Side-chain substitutions in a minibinder against a PH domain-containing protein

The target, a PH domain-containing protein from Hyphomicrobiales (possibly a single domain of it): MSVRPGTERKVPEEQKMDLLERLGALHHALQLGATVEDTQAWMQALVAIRREVEADPASDRYDRETVDVMERKIAELVSEIVAGKAEPDFKPARTWVAALGAAVHRRRSAAAGNGGESGTKLN

The starting minibinder, 63 residues long: SFFEIKAEKEDEGIEKLEKIYGKDKIEKILNNPYSAEFWDLREKIGSIAEDIAEKIMAEKKKQ

A model of the two together, with the target as the first chain:
């Protein structure tokens, strides 16, 4: 069933954000111009992401290791921002958030039995 | 480490896909992190970066 934002009200509003939605939002937030206040939201997102990865029986060792690295890279970024570094390095954090999301997406696609069709369906 | 090299090579993966499918198409998908197409593309980027990282690690092992 569709999880597209803004299209339907069939899912209860209190249902938690999906893991991929959390990772997409976090990836979007990790950009130049972020403030010290923004880092609090990132740390809250990390807690939720780790909990969901650890609670999912389909998660594997790669997912858990990727969460560990992602958390470290975001902590390093937070330290740079709090210290007032002129150009904090957002790239490692963004890369590892994307890596986790890609792994989750790949696992879900495999579990759904999707196969055969090329993901490069370009005109 | 392998994970770090893979992460560093994601930009090369993006560039390879842009040359194959067109920069406009790739950028449009990458600018929408809320879509399923975004995660499909990220999975492909990761696979390319993984292949590159494996080659780099194999070269280092061959001293």
């Amino acid at each position: 069933m569709s999880v597209r934002p803004g299209t339907e009200r069939k899912v209860p509003e209190e249902q938690k954000m999906d893991l991929l939605e959390r990772l997409g939002a976090l990836h979007h937030a990790l950009q130049l111009g972020a403030t010290v206040e923004d880092t609090q939201a990132w740390m809250q997102a990390l807690v939720a992401i780790r909990r969901e990865v650890e609670a999912d029986p389909a998660s594997d060792r790669y997912d858990r290791e990727t969460v560990d690295v992602m958390e470290r890279k975001i902590a390093e970024l937070v330290s740079e921002i709090v210290a007032g570094k002129a150009e904090p390095d957002f790239k490692p954090a963004r890369t590892w958030v994307a890596a986790l999301g890609a792994a989750v997406h790949r696992r879900r696609s495999a579990a759904a039995g999707n196969g055969g069709e090329s993901g490069t369906k370009l005109n | 480490s392998f994970f770090e090299i893979k992460a560093e090579k994601e930009d090369e993966g993006i560039e390879k896909l842009e040359k194959i499918y067109g920069k406009d198409k790739i950028e449009k998908i990458l600018n929408n992190p809320y879509s399923a197409e975004f995660w499909d593309l990220r999975e492909k980027i990761g696979s390319i970066a993984e292949d590159i990282a494996e080659k780099i690690m194999a070269e280092k092992k061959k001293q």

The site lay across target helices. Binder Trp39, in helix 3, rested on a largely nonpolar patch of target Leu20, Leu23, Ala98, Gly101 and His105, while the preceding loop covered target Gly24, Ala25 and His28. Binder helix 1 reached target Tyr62, Glu65, Lys91 and Trp96. All structures and binding effects here were computed, not measured. Each trial modified the best design so far, called the baseline.

Trial 1 changed binder lysine 25 to tyrosine and tryptophan 39 to lysine. Lys25 had no lasting target contact, whereas Trp39 covered the nonpolar patch. In simulations, the variant was predicted to bind about as favorably as the baseline, which was kept. The binder sat differently, however, with Lys39 just grazing target Glu65 and Trp96, so the tie did not show that lysine suited the patch.

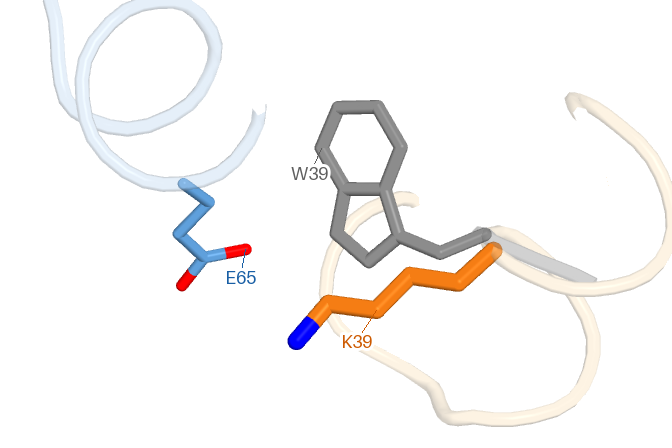
Tryptophan 39 to lysine near target Glu65, binders superimposed, with the old side chain gray, the new one orange and target residues blue. Each close-up shows one of several predicted models, with close polar atoms joined by dashes; the text counts only contacts that most of the models share.

Trial 2 changed tyrosine 21 to tryptophan and tyrosine 34 to methionine. Only Tyr34 had steady contact, against target Ala25. The pair was predicted to reduce affinity. No reliable binding arrangement emerged; perhaps flexible methionine replaced the loop's flat ring poorly, though either substitution could have been responsible.

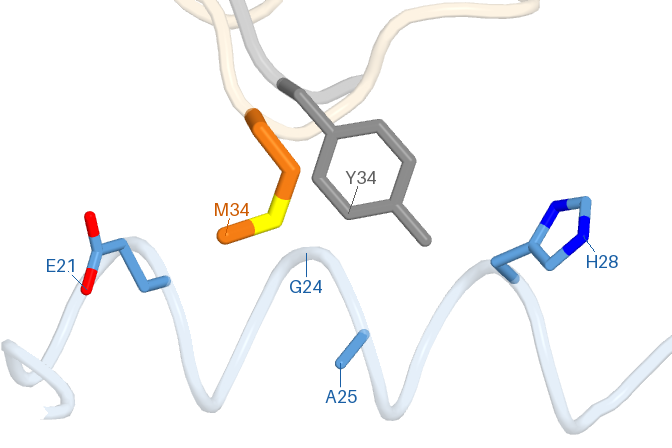
Tyrosine 34 to methionine, with target Glu21, Gly24, Ala25 and His28.

Trial 3 changed glutamate 10 to tyrosine and aspartate 40 to threonine. Glu10 had brushed target Thr95 and Ala99, and Asp40 had hydrogen-bonded to target His105. The computed effect on complex formation was negligible. Tyr10 packed against both its neighbors, and although Thr40 lost the hydrogen bond, binder Glu43 formed one to the same histidine, possibly compensating.

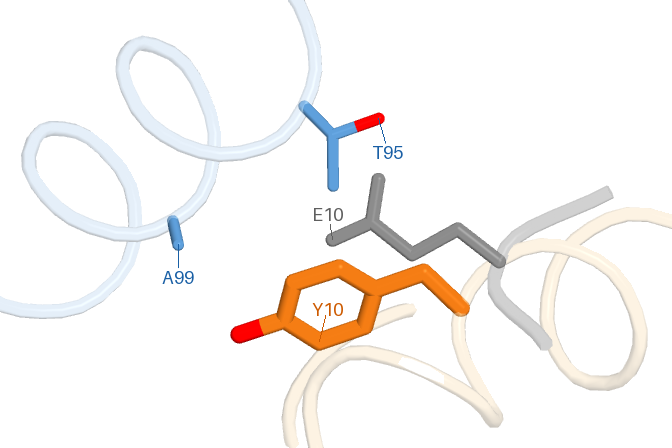
Glutamate 10 to tyrosine beside target Thr95 and Ala99.

Trial 4 changed aspartate 11 to tryptophan and alanine 36 to phenylalanine. Asp11 had formed a salt bridge with target Lys91, while Ala36 had skimmed target His105. The variant was predicted to bind less tightly than the baseline. Its placement was uncertain, and the added bulk may have been hard to accommodate.

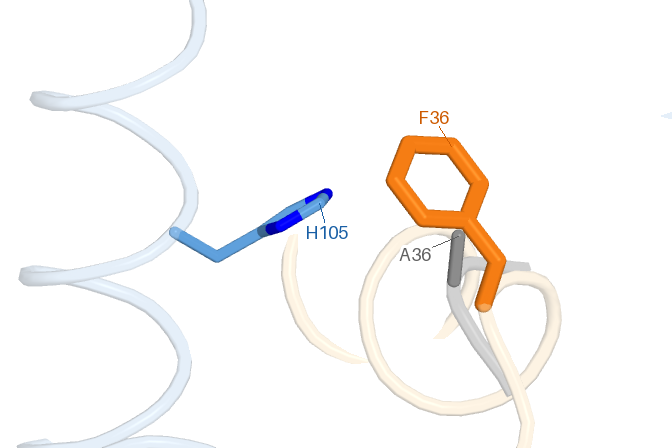
Alanine 36 to phenylalanine beside target His105.

Trial 5 changed tyrosine 21 to glutamate, outside the interface, and alanine 36 to lysine, at its edge by target His105. Modelled binding was essentially unaltered. Binder Phe3 gained contact with target Thr66, but Glu21 stayed unengaged and Lys36 scarcely met the histidine, suggesting that neither charge found a partner.

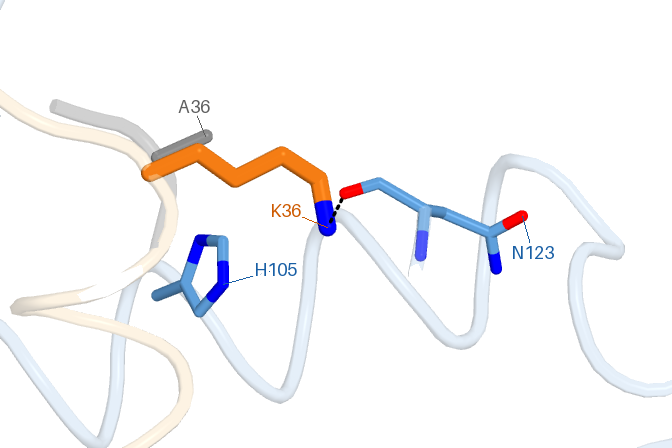
Alanine 36 to lysine, with target His105 and Asn123.

Trial 6 changed aspartate 11 to phenylalanine and glutamate 43 to aspartate. The old residues had met target Lys91 and Arg106, respectively. The modelled complex was about as favorable as the baseline's. Phe11 made no lasting contact, while Asp43 packed against target Ala102 and formed a salt bridge with Arg106. One ion pair may have offset the loss of another.

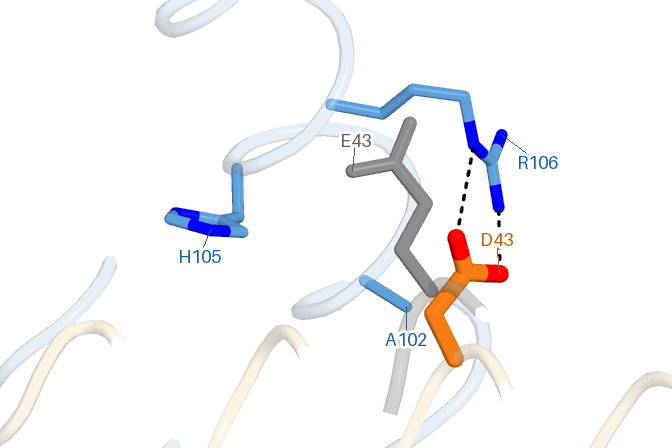
Glutamate 43 to aspartate, with target Ala102, His105 and Arg106.

Trial 7 changed alanine 7 to leucine and tryptophan 39 to lysine. Ala7 had lain against target Trp96, and Trp39 on the nonpolar patch. Incorporating both was expected to lower affinity. The binder could not be placed reliably. Lysine probably suited the patch poorly, and the larger leucine may have hindered the alternative arrangement seen in trial 1.

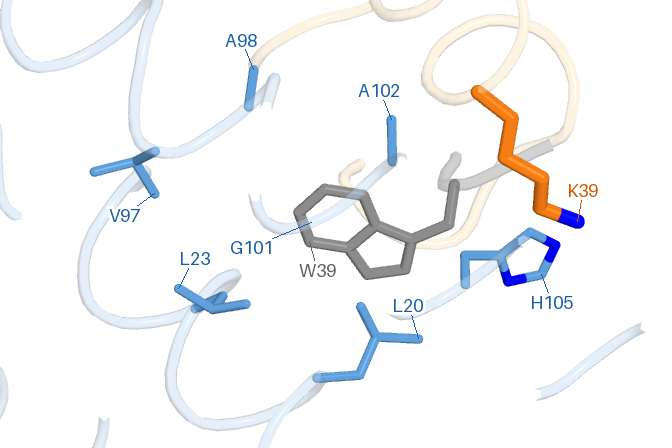
Tryptophan 39 to lysine, with target Leu20, Leu23, Ala98, Gly101 and His105.

Trial 8 changed lysine 25 to phenylalanine and lysine 44 to leucine. Neither lysine had consistently touched the target. The predicted consequence for binding was a loss, with no well-defined complex. The contacts did not explain this result.

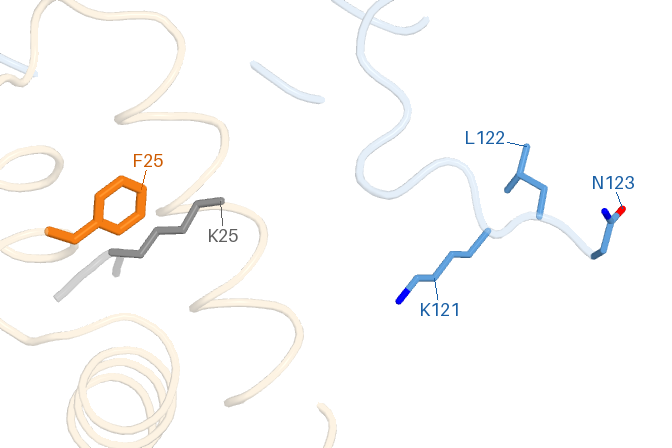
Lysine 25 to phenylalanine, with target Lys121, Leu122 and Asn123.

Trial 9 changed phenylalanine 3 to tyrosine and lysine 44 to arginine. Phe3 had leaned on target Tyr62 and Glu65; Lys44 had no regular partner. The variant was expected to bind about as tightly as the baseline. Tyr3 kept only the Tyr62 contact and Arg44 gained none, consistent with conservative substitutions adding little.

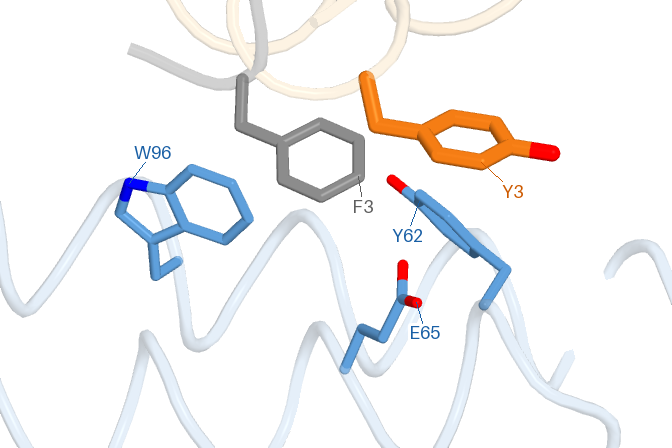
Phenylalanine 3 to tyrosine among target Tyr62, Glu65 and Trp96.

Trial 10 changed aspartate 40 to glutamate and arginine 42 to aspartate. Asp40 had bonded to target His105, and Arg42 had rested on target Ala98. Together the substitutions reduced predicted binding. The new geometry was unresolved, but a short, charged aspartate would plausibly cover alanine less well than arginine's long aliphatic stem.

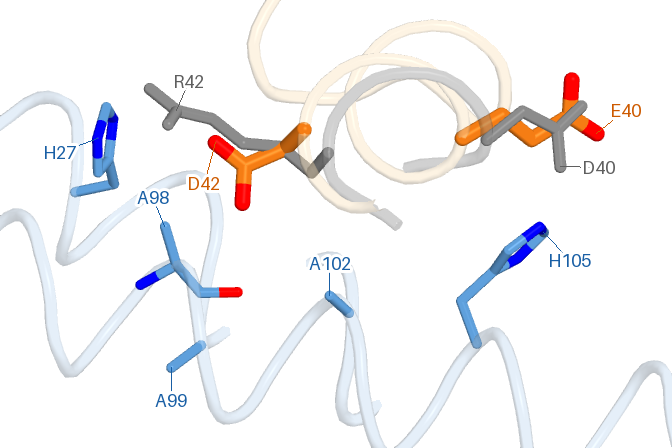
Arginine 42 to aspartate and aspartate 40 to glutamate, with target His27, Ala98 and His105.

Trial 11 changed proline 33 to isoleucine and tyrosine 34 to phenylalanine. Pro33 had covered target Gly24 and His28, and Tyr34 target Ala25. In simulations, this variant was predicted to bind less favorably than the baseline. It had no dependable placement, perhaps because removing proline loosened the loop, although the missing hydroxyl could also have mattered.

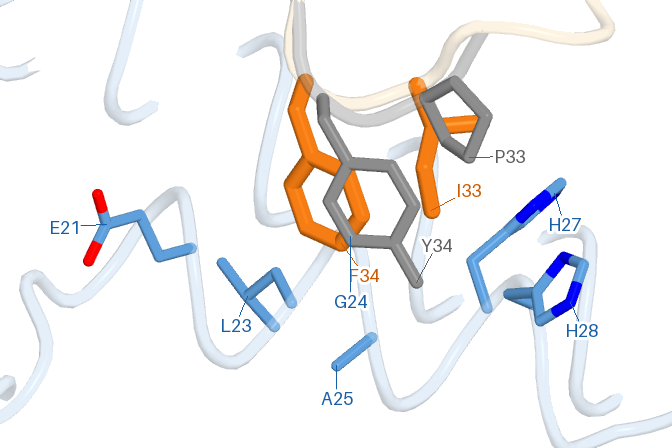
Proline 33 to isoleucine and tyrosine 34 to phenylalanine, overlaid on the earlier complex near target Gly24, Ala25 and His28.

Trial 12 changed glutamate 10 to arginine and aspartate 11 to glutamine. Glu10 had lightly touched target Thr95 and Ala99, and Asp11 had paired with target Lys91. The substitutions were predicted to weaken affinity. New contacts could not be assigned, but removing two acids and adding a positive charge near that lysine may have been unfavorable.

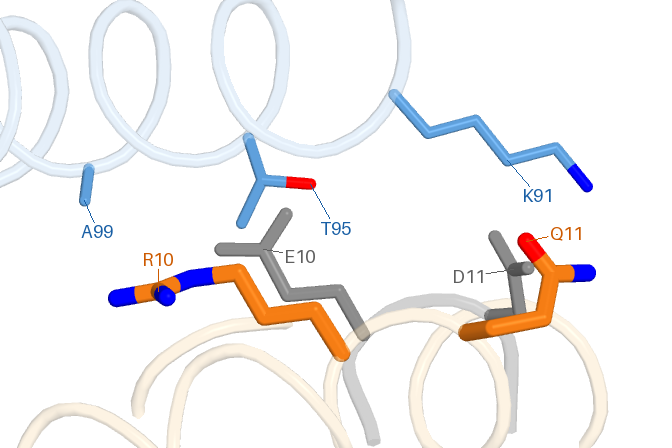
Glutamate 10 to arginine and aspartate 11 to glutamine, with target Lys91, Thr95 and Ala99.

Trial 13 changed phenylalanine 3 to leucine and glutamate 43 to phenylalanine. Phe3 had contacted target Tyr62 and Glu65, and Glu43 target Arg106. Computed complex formation showed little difference. Leu3 moved to target Trp96, Phe43 lay against target Ala102 and Arg106, and binder Trp39 also reached target Gly24. The new packing apparently only balanced what was lost.

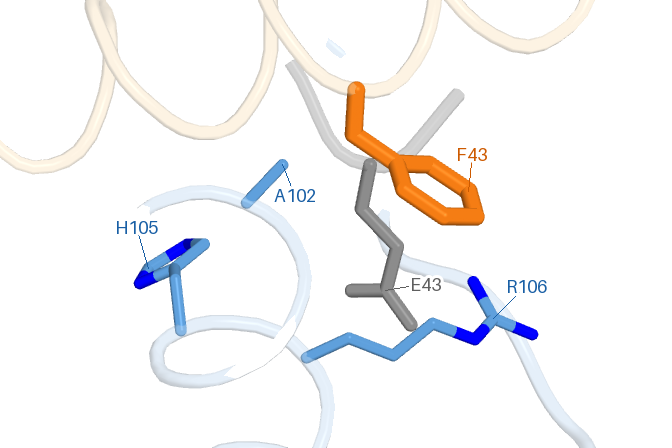
Glutamate 43 to phenylalanine, with target Ala102, His105 and Arg106.

Trial 14 changed tryptophan 39 to aspartate and aspartate 40 to tyrosine. Both old residues had touched target His105, with Trp39 spanning the rest of the patch. The variant was expected to bind less tightly than the baseline. No trustworthy arrangement was found, plausibly because a small carboxylate could not replace a broad ring against leucines.

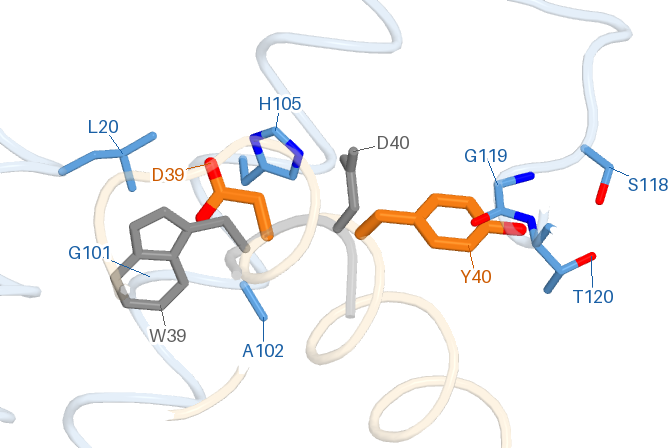
Tryptophan 39 to aspartate and aspartate 40 to tyrosine, overlaid on the earlier complex near target Leu20, Gly101 and His105.

Trial 15 changed phenylalanine 3 to proline and lysine 6 to arginine. Phe3 had packed against target Tyr62 and Glu65, while Lys6 had only grazed Tyr62. The pair greatly boosted predicted binding and was carried into a new baseline. Pro3 settled against target Val69 and Trp96, with a backbone hydrogen bond to the latter. Arg6 also lay against Trp96, which binder Ala7 no longer covered. Elsewhere, binder Glu4 gained a salt bridge to target Lys73, Glu10 a hydrogen bond to target Thr95, and Tyr34 contact with target Gly24. Proline's compact ring and arginine's flat guanidinium both suit aromatic surfaces and may have seated helix 1 better, but neither was tested alone.

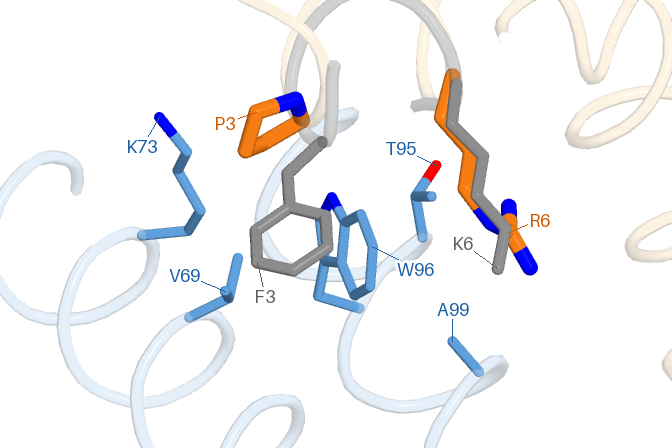
Phenylalanine 3 to proline and lysine 6 to arginine, binders superimposed, with target Val69, Lys73, Thr95 and Trp96.

Trial 16 changed glutamate 4 to phenylalanine and alanine 36 to leucine. Glu4 had paired with target Lys73, and Ala36 had skimmed target His105. The modelled complex was far less favorable than the new baseline's. The binder shifted, and Phe4 took up target Val69 and Trp96. Pro3 lost its Val69 contact and hydrogen bond, and Arg6 left Trp96, while binder Ala7 and Lys25 gained target Trp96 and Leu122, respectively. The new ring probably competed for an already well-occupied surface, besides costing a salt bridge.

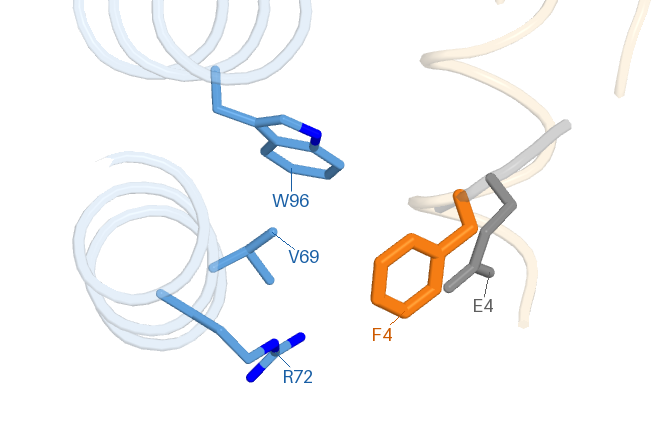
Glutamate 4 to phenylalanine, binders superimposed, with target Val69, Arg72 and Trp96.

Trial 17 changed tyrosine 34 to serine and tryptophan 39 to threonine. Tyr34 had covered target Gly24 and Ala25, and Trp39 the nonpolar patch. Incorporating the pair was predicted to reduce affinity sharply. The binder lay differently, with Ser34 brushing target Ala102 and Arg106 and Thr39 hydrogen-bonding to that arginine. Small polar groups apparently could not replace the aromatic packing.

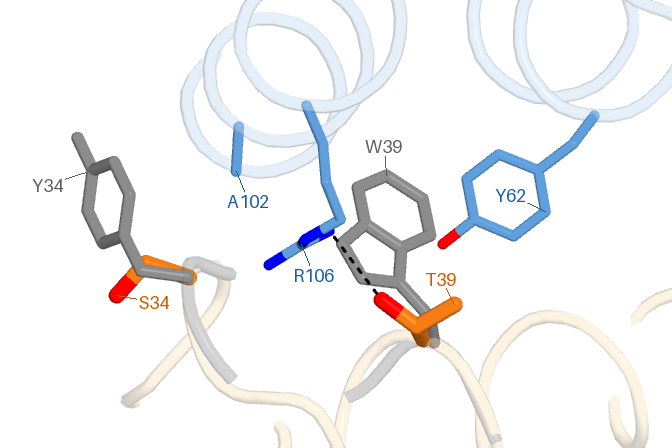
Tryptophan 39 to threonine and tyrosine 34 to serine, binders superimposed, with target Tyr62, Ala102 and Arg106.

Trial 18 changed tryptophan 39 to threonine and arginine 42 to tryptophan. Both old residues had touched target Ala98 in the patch, and Arg42 had also hydrogen-bonded to target His27. The computed consequence for binding was a large loss. No clear arrangement emerged, suggesting that a tryptophan one helical turn away could not stand in for Trp39.

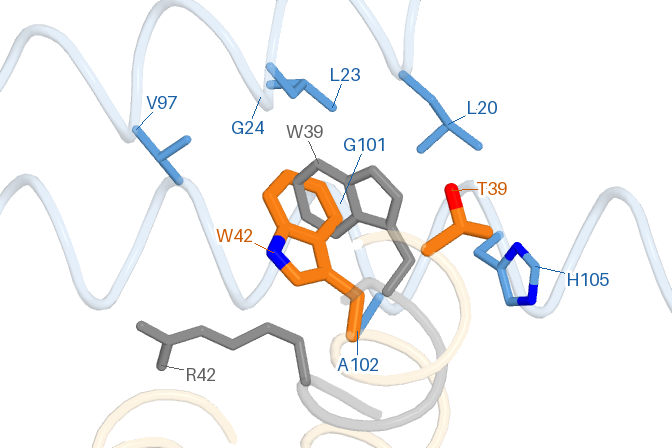
Tryptophan 39 to threonine and arginine 42 to tryptophan, with target Leu20, Leu23, Gly101 and His105.

Trial 19 changed glutamate 10 to aspartate and asparagine 31 to lysine. Glu10 had packed against target Thr95 and hydrogen-bonded to it; Asn31 had no steady partner. The variant was predicted to bind more tightly than the baseline, and replaced it. Asp10 kept the packing without the hydrogen bond, and Lys31 made no lasting contact, so these contacts left the gain unexplained.

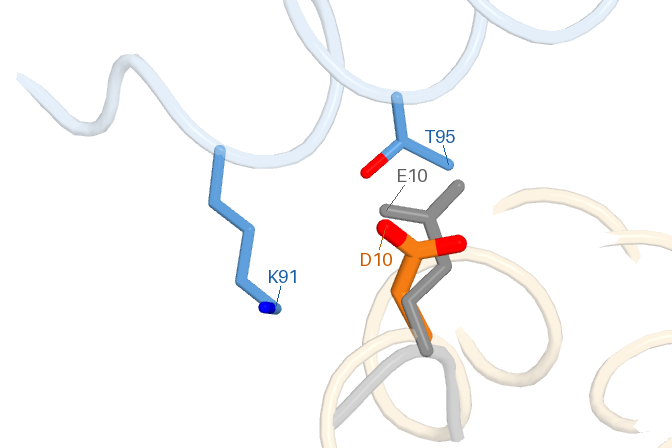
Glutamate 10 to aspartate beside target Lys91 and Thr95.

The best design overall carried Pro3, Arg6, Asp10 and Lys31. It was predicted to bind far better than the start, through a confidently modelled interface.

Its sequence: SFPEIRAEKDDEGIEKLEKIYGKDKIEKILKNPYSAEFWDLREKIGSIAEDIAEKIMAEKKKQ

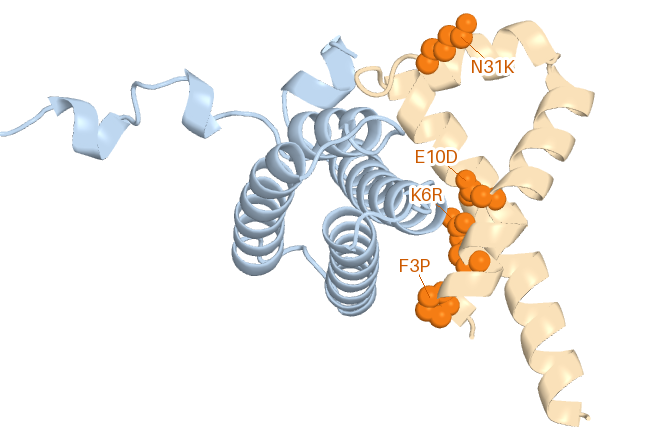
The whole final complex, with the target pale blue, the binder pale orange and side chains differing from the start as orange spheres.

The predictions favored a binder that covered two patches. On target Val69 and Trp96, they preferred compact Pro3 together with Arg6, joined in the final model by binder Phe2. Acidic binder residues at positions 4 and 11 paired with target Lys73 and Lys91, while Ala7 and Asp10 met target Thr95. On the patch around target Leu20, Leu23 and Ala98, they favored the broad aromatic ring of Trp39. Nearby, binder Pro33, Tyr34 and Phe38 laid rings along target Gly24, Ala25 and His27, and Arg42 rested on target Ala98. Binder Asp40, Glu43 and Glu50 added hydrogen bonds to target His105, the Arg106 backbone and Tyr62, respectively, though positions 40 and 43 tolerated some alternatives.

The predictions argued against small or charged replacements for Trp39, a bulky ring at position 4, an acid at position 42, added positive charge near target Lys91, and disturbance of the loop's proline and tyrosine. Because substitutions always came in pairs, these preferences remained inferences about the individual positions.